Interviewer: The target is a HEAT repeat domain-containing protein from Rhodopirellula sp. SM50, possibly just one domain of it: MFPVFFYFAFVRGEILKTHIQNLVKGDSKARIHALKCIESEGFVASVGNAAQRDERVIPAVVGALVEDKNPEVRSEAQATLVRLGSRTDNRSVFHRVIRDELKLHDEYDASAVNEVLQRIGPDPLEMD

The starting design is a nanobody: EVQLVESGGGLVQAGGSLRLSCVASGINAHLYLMAWYRQPPGNERDWVATIFSDYTVYADSVKGRFTVSRDNAKNTLYLQMNSLEPEDTATYYCWDRAYDIWGQGTLVTVSS

Computed backbone of the complex, before any changes:
Amino acid sequence: MFPVFFYFAFVRGEILKTHIQNLVKGDSKARIHALKCIESEGFVASVGNAAQRDERVIPAVVGALVEDKNPEVRSEAQATLVRLGSRTDNRSVFHRVIRDELKLHDEYDASAVNEVLQRIGPDPLEMD
Amino acid sequence: EVQLVESGGGLVQAGGSLRLSCVASGINAHLYLMAWYRQPPGNERDWVATIFSDYTVYADSVKGRFTVSRDNAKNTLYLQMNSLEPEDTATYYCWDRAYDIWGQGTLVTVSS
Repeated sequence: MFPVFFYFAFVRGEILKTHIQNLVKGDSKARIHALKCIESEGFVASVGNAAQRDERVIPAVVGALVEDKNPEVRSEAQATLVRLGSRTDNRSVFHRVIRDELKLHDEYDASAVNEVLQRIGPDPLEMD
Repeated sequence: EVQLVESGGGLVQAGGSLRLSCVASGINAHLYLMAWYRQPPGNERDWVATIFSDYTVYADSVKGRFTVSRDNAKNTLYLQMNSLEPEDTATYYCWDRAYDIWGQGTLVTVSS
């Protein structure tokens, strides 16, 4: 029985929810801070499935990358996506979530998205 | 020109329900991220809820009582407000992030 582990997992889950809220509201400084926190949190660091604790994370960061009017927010979103993708335990799912999310945007800077995917590495399911 | 118009506000008793609508006009593209805000009398505008992709995020004060949804075919954002309290009295605004535009607002008054 690991009651301390449950407490830390619950607290980190609530902190991640707060960062998602700040990323979809708030001023640009709050959005940049939220992205840096998402980048540094255990979403990628400590447990294989930790990166999938909240399914809203990748869509929220992709939206910031392609839609945010502040170029510093877009740059931080790009760095955050690279970090998340580099540490994912399932690169094919990571690629798929990004591709599916991009379908919801009528127009975006493809070069910024292509750089993220290049730095993460190719989708293993598309390598023959 | 892109415009947002809210409607559905009015006077309601505590414990009651209202459904607000926000219609976007003058746009040919899908709206990705939209939000509801509210401004209580004499106070600053507070965030209520955001919808993006197929996901929703709520302020703690309305979670479980309010539901955001949208109809992309009609470019309409909805706010279903249940279990209304006098503290929910405010002018409610919708906002679109991509165009950075706000509606005119619709007044909700919750009487005790």

How does it sit?

Designer: With residues numbered sequentially along each chain, its CDR1 lies against target L104 to D106 and reaches V24. CDR2 covers target Q21, V24 and part of the stretch from E55 to A60, while CDR3 meets target G63, E67 and K69. Framework W47 rests on target Q21 and K25. Every structure and binding effect discussed here is computed, not measured.

Interviewer: Mutations are all in the binder, and the baseline is the best design so far. What does R97->M do?

Designer: Predicted affinity falls sharply. In the baseline, R97 of CDR3 rests on target G63 and forms a salt bridge with target E67. Methionine is long but uncharged, so losing that bridge is a plausible cause, though the variant has no reliable pose to inspect.

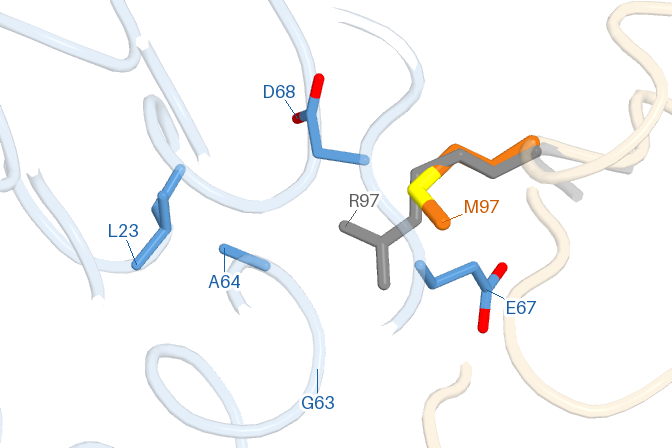
R97->M overlaid on the baseline pose near target G63 and E67, with the old side chain gray, the new one orange and target residues blue. Here and below, any dashes link polar atoms that lie close in one sampled model; only those that persist from model to model count as bonds in the text.

Interviewer: What about A29->S together with H30->R?

Designer: Predicted binding is improved, and this variant becomes the baseline. In CDR1, serine touches target D106 as alanine does. R30 keeps the hydrogen bond from its backbone to D106 and adds a salt bridge to it, along with packing against target L104 and a hydrogen bond to the backbone of target K103. A long, positive side chain seems to suit this acidic loop, but neither mutation is tested alone.

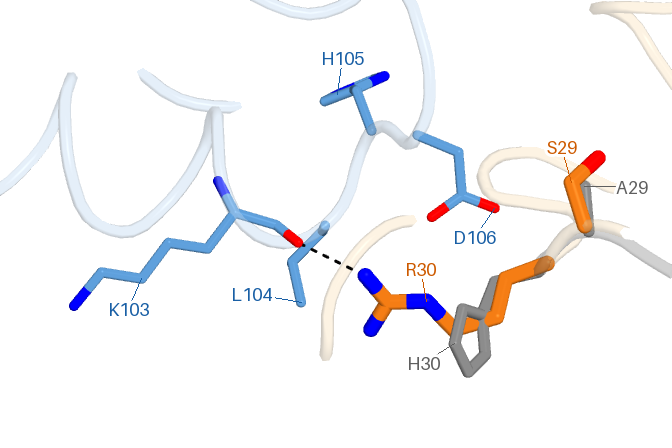
A29->S and H30->R beside target K103, L104, H105 and D106.

Interviewer: And Y55->R with R97->K?

Designer: The pair is computed to be strongly unfavorable. Baseline Y55 lies on target E55, R56 and P59, while binder R97 bonds to both target E67 and the backbone of G63. The variant cannot be placed with confidence. Arginine at 55 might repel target R56, and lysine might not reproduce arginine's spread of hydrogen bonds, but the two effects can't be separated.

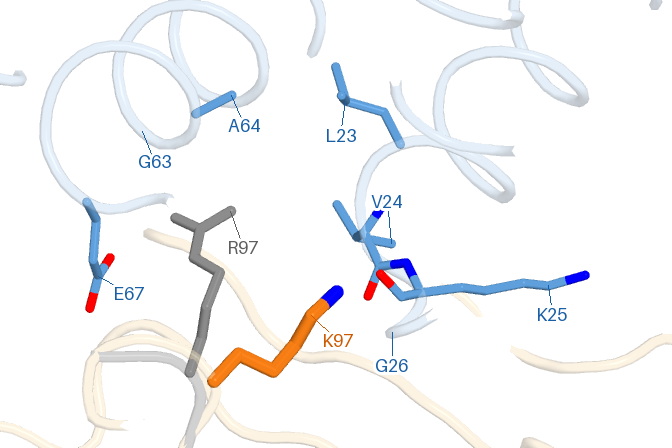
R97->K overlaid on the baseline pose near target G63, A64 and E67.

Interviewer: How does A98->K fare?

Designer: Predicted affinity rises, so K98 is carried forward. Like alanine, it leans on target E67 and bonds through its backbone to target K69. Its backbone bond to E67 disappears, as do binder R30's bond to target K103 and binder Y32's contact with E67. The contacts don't explain the gain, although extra positive charge near E67 may help.

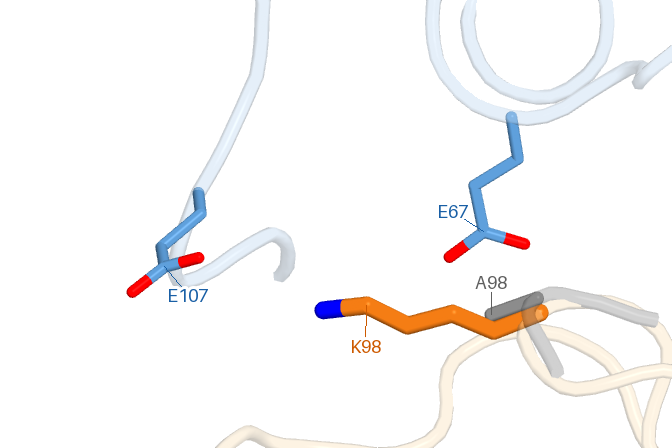
A98->K with target E67 and E107.

Interviewer: What happens with L33->I?

Designer: Predicted binding is greatly reduced. L33 in CDR1 sits against target V24, whereas isoleucine only grazes V24 and E67. New contacts from binder Y32 to target E67 and binder V57 to target R56 don't compensate. Both side chains are hydrophobic, so shape probably matters: isoleucine branches closer to the backbone.

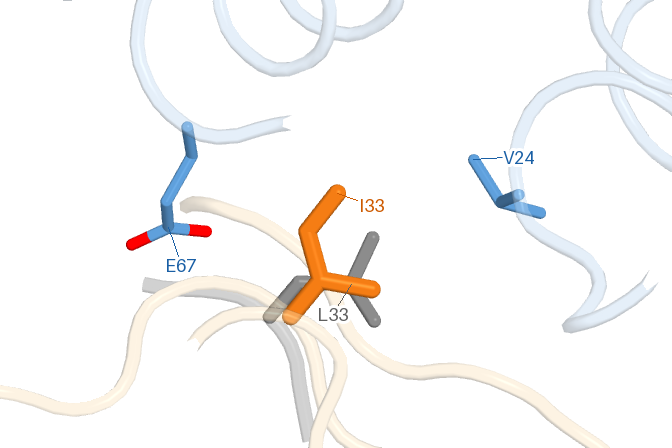
L33->I beside target V24 and E67.

Interviewer: And S53->P, in CDR2?

Designer: It brings a large decrease in predicted affinity. The serine hydrogen-bonds to target E101. Proline has no hydrogen bond donor and constrains the backbone, and either feature could be responsible, but no dependable pose emerges to show which.

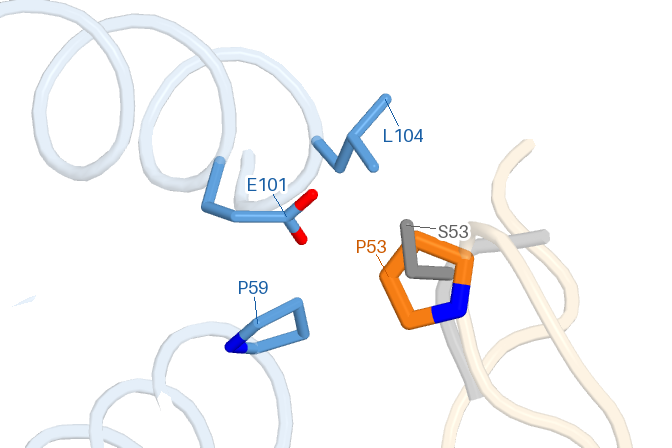
S53->P overlaid on the baseline pose near target P59, E101 and L104.

Interviewer: What about its neighbor, with F52->E?

Designer: Predicted affinity falls steeply. The binder's phenylalanine spans target V24, R56, P59 and A60, a largely nonpolar patch. The variant's placement is uncertain, but glutamate would presumably give up that broad packing and put a charge where it is costly to bury.

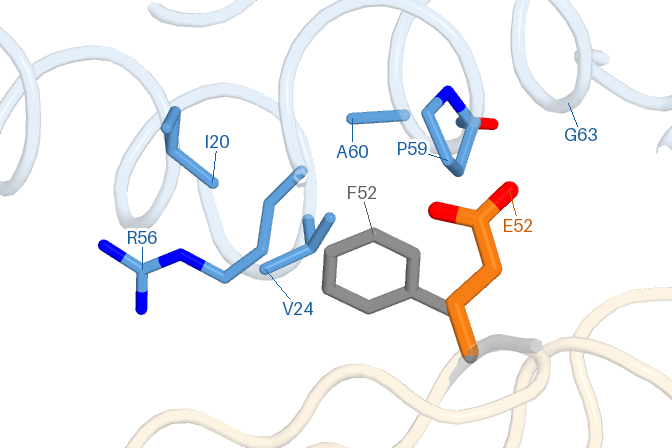
F52->E overlaid on the baseline pose among target V24, R56, P59 and A60.

Interviewer: What does L33->G do?

Designer: Predicted binding is reduced, though less than with isoleucine. Glycine has no side chain to cover target V24 and makes no lasting target contact. Binder D100 picks up target K69, but binder V57 and Y58 let go of target Q21, and binder R30 loses its backbone bond to target D106. Removing the leucine seems to loosen the wider fit.

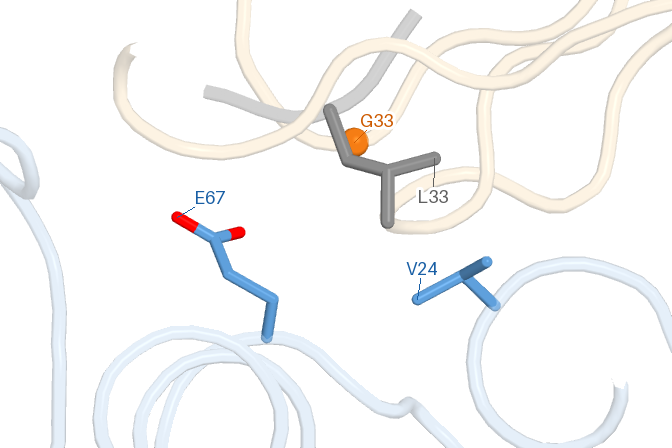
L33->G near target V24 and E67.

Interviewer: And Y32->H?

Designer: Predicted binding is essentially unchanged, and the baseline keeps tyrosine. Histidine retains the packing against target L104 and H105 but loses the hydrogen bonds to target E101 and the backbone of P59. That suggests the ring matters more than those bonds, perhaps because they only replace bonds to water.

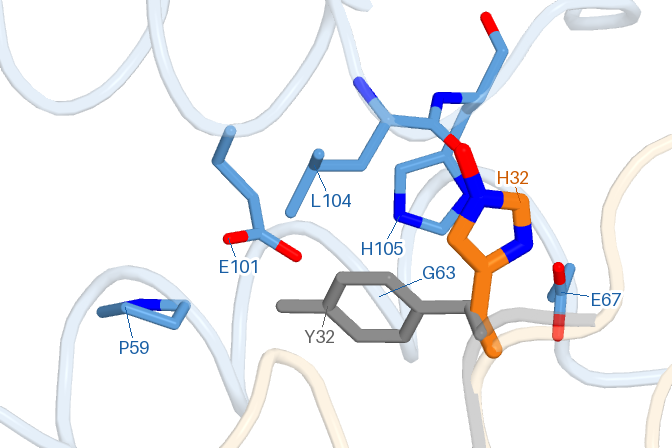
Y32->H among target P59, E101, L104 and H105.

Interviewer: How does S53->Q turn out?

Designer: It is computed to be highly unfavorable. Glutamine keeps the hydrogen bond to target E101 and even adds contact with target L104. Binder Y32 loses its bond to the backbone of target P59, but the histidine variant loses that without evident cost. The contacts leave this unexplained, and the site may simply need a small residue.

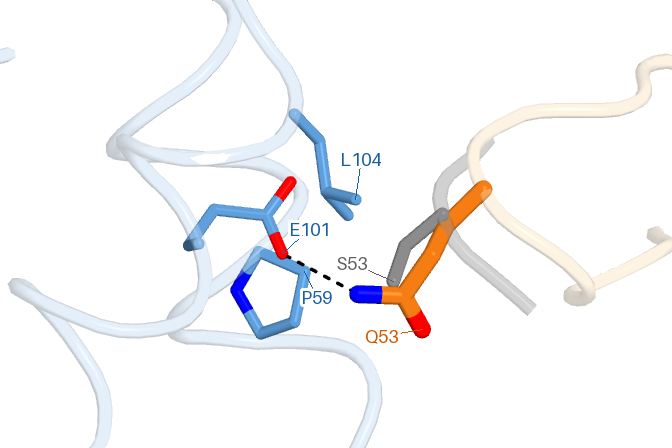
S53->Q beside target P59, E101 and L104.

Interviewer: What about Y55->F?

Designer: Predicted affinity increases, and F55 joins the baseline. The ring lies on the same target residues, E55, R56 and P59, while binder R30 regains its bond to the backbone of target K103. Only a hydroxyl is removed. Since it has no hydrogen bond to the target, pulling it away from water may cost more than it returns.

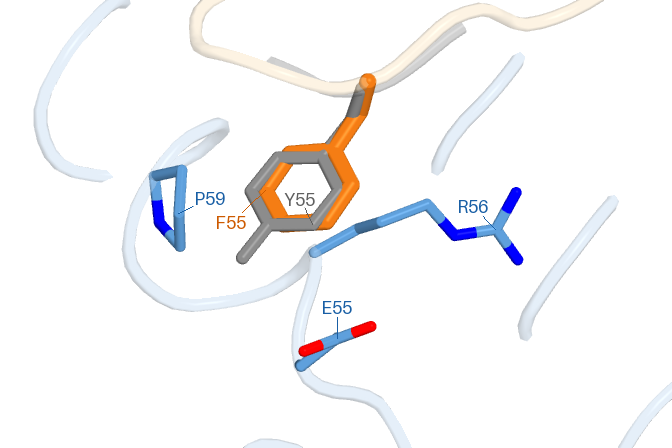
Y55->F against target E55, R56 and P59.

Interviewer: And F55->N combined with T56->R?

Designer: Predicted affinity decreases. Binder N55 bonds to the backbone of target E55 and still touches target R56, but no longer covers P59. Binder position 56 goes from brushing target R56 to having no stable contact, and binder D60 gains a salt bridge with target K17. Lost ring packing is a reasonable explanation, though the new arginine could contribute.

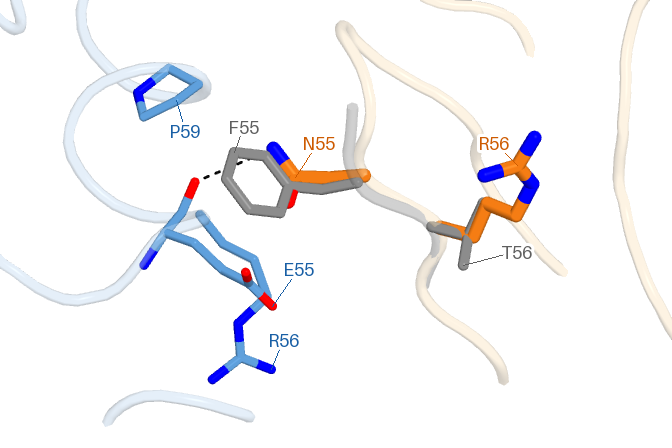
F55->N and T56->R near target E55, R56 and P59.

Interviewer: What comes of D54->R with V57->D?

Designer: Predicted affinity holds about level, so neither is kept. Binder position 54, previously without a steady partner, forms a salt bridge with target E55, and position 57 trades packing against target Q21 for a hydrogen bond. Meanwhile, binder Y37, W47 and T50 lose contacts with target K25, Q21 and V24, respectively. The gains and losses may cancel.

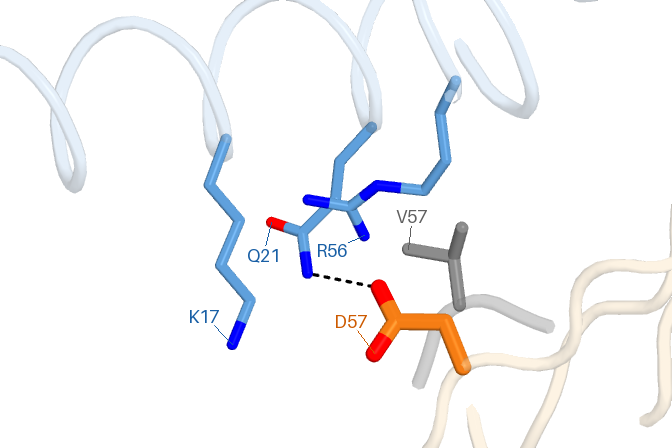
V57->D with target K17, Q21 and R56.

Interviewer: What does L33->I do on the current baseline?

Designer: Again, predicted affinity falls a long way. Isoleucine gives up leucine's packing and hardly reaches target V24 or E67. Binder R97 gains bonds to target L23 and D68, but binder R30 loses target K103 and L104, and binder F52 loses target P59. Seeing the penalty in two backgrounds strengthens the case for shape.

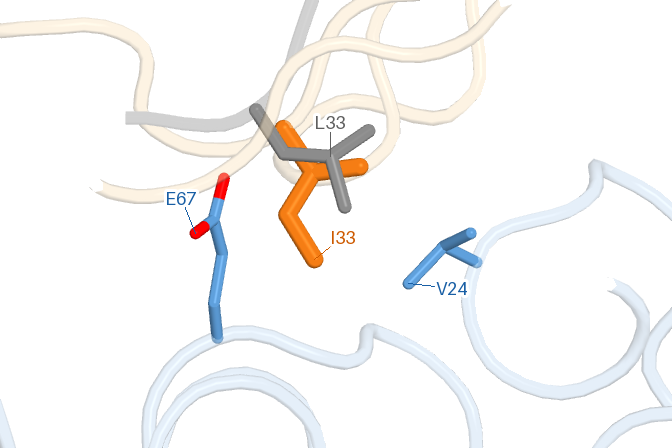
L33->I with target V24 and E67.

Interviewer: And L33->P?

Designer: Predicted binding is much reduced, and the modelled complex is too uncertain to read. Proline's ring folds back onto the backbone, so it probably can't reach target V24 as leucine does, and it may distort CDR1.

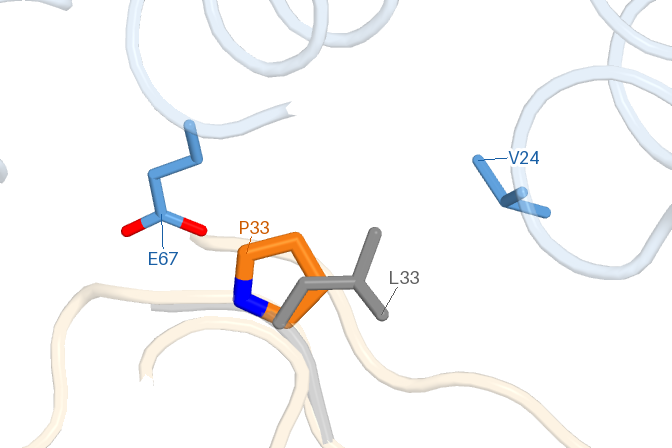
L33->P overlaid on the baseline pose near target V24 and E67.

Interviewer: How about D100->E, in CDR3?

Designer: There is no appreciable change in predicted binding, and D100 stays. Either acid rests against target K69, although in the variant binder R97 stops packing against target G63. The extra length appears to offer little when charge and partner are the same.

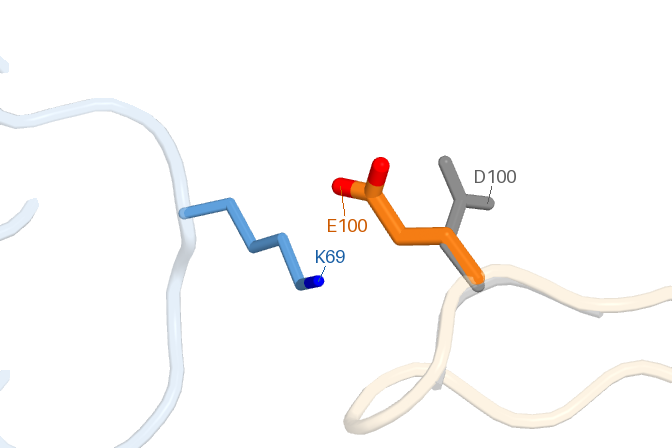
D100->E beside target K69.

Interviewer: What happens with F52->N?

Designer: This mutation is computed to be very unfavorable. No trustworthy pose shows what replaces the ring's contacts with target V24, R56, P59 and A60. Asparagine is neutral, so charge alone can't explain both results at this position. Loss of the large hydrophobic ring fits both.

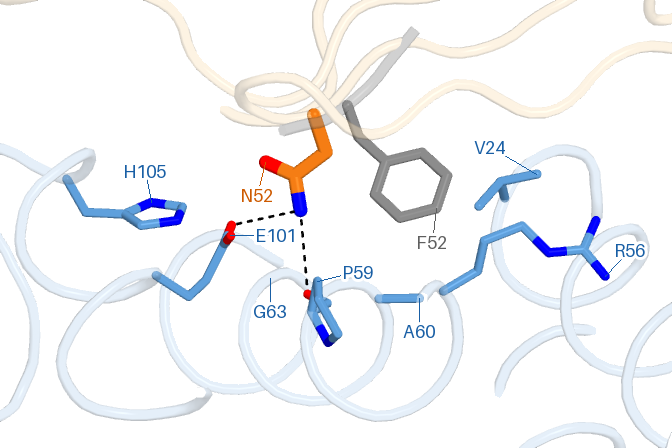
F52->N overlaid on the baseline pose among target V24, R56, P59 and A60.

Interviewer: And L33->S?

Designer: Predicted affinity falls. Serine exchanges the packing against target V24 for side-chain and backbone hydrogen bonds to target E67. Binder R97 rearranges its contacts, and binder Y37 and Y58 lose their bonds to target K25 and Q21. Serine and glycine cost less than isoleucine and proline, which suggests that a gap here is better tolerated than an awkward shape near the backbone.

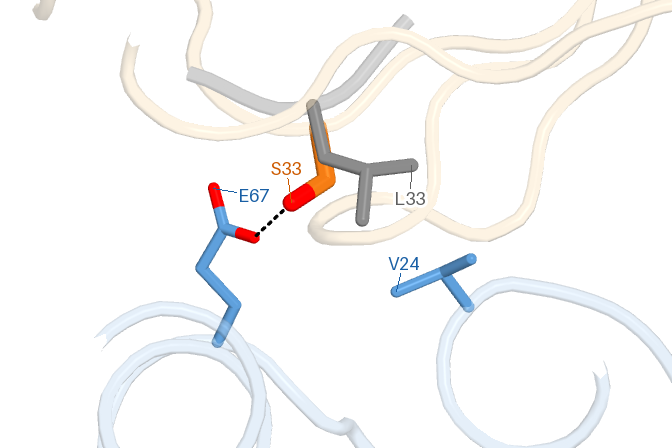
L33->S near target V24 and E67.

Interviewer: Which design is best overall?

Designer: The one carrying A29->S, H30->R, Y55->F and A98->K. Its predicted binding is greatly improved over the start, and its interface is modelled with confidence. Its sequence is: EVQLVESGGGLVQAGGSLRLSCVASGINSRLYLMAWYRQPPGNERDWVATIFSDFTVYADSVKGRFTVSRDNAKNTLYLQMNSLEPEDTATYYCWDRKYDIWGQGTLVTVSS

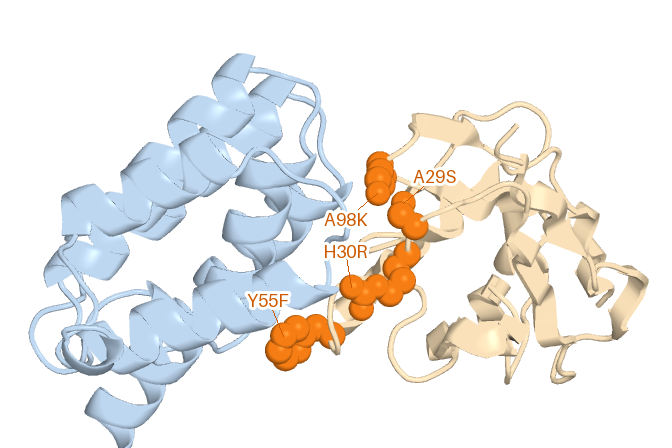
The whole final complex, with the target pale blue, the binder pale orange and side chains that differ from the start as orange spheres.

Interviewer: So what does this target want from a binder?

Designer: The predictions favor a closely fitted hydrophobic center: binder L33 on target V24, binder F52 across target V24, P59 and A60, and phenylalanine at binder position 55 over target R56 and P59. Around that center, they favor positive side chains near the target's acids, with binder R97 and K98 at E67, and binder R30, tested only alongside S29, at D106. They also prefer a small serine at binder position 53, facing target E101, and tolerate histidine for tyrosine at binder 32 and either acid at 100.

They argue against polar replacements at binder 52, proline or glutamine at 53, methionine at 97, and reshaping or shrinking the leucine at 33. In these variants, new hydrogen bonds bring no predicted gain when they come at the cost of hydrophobic packing.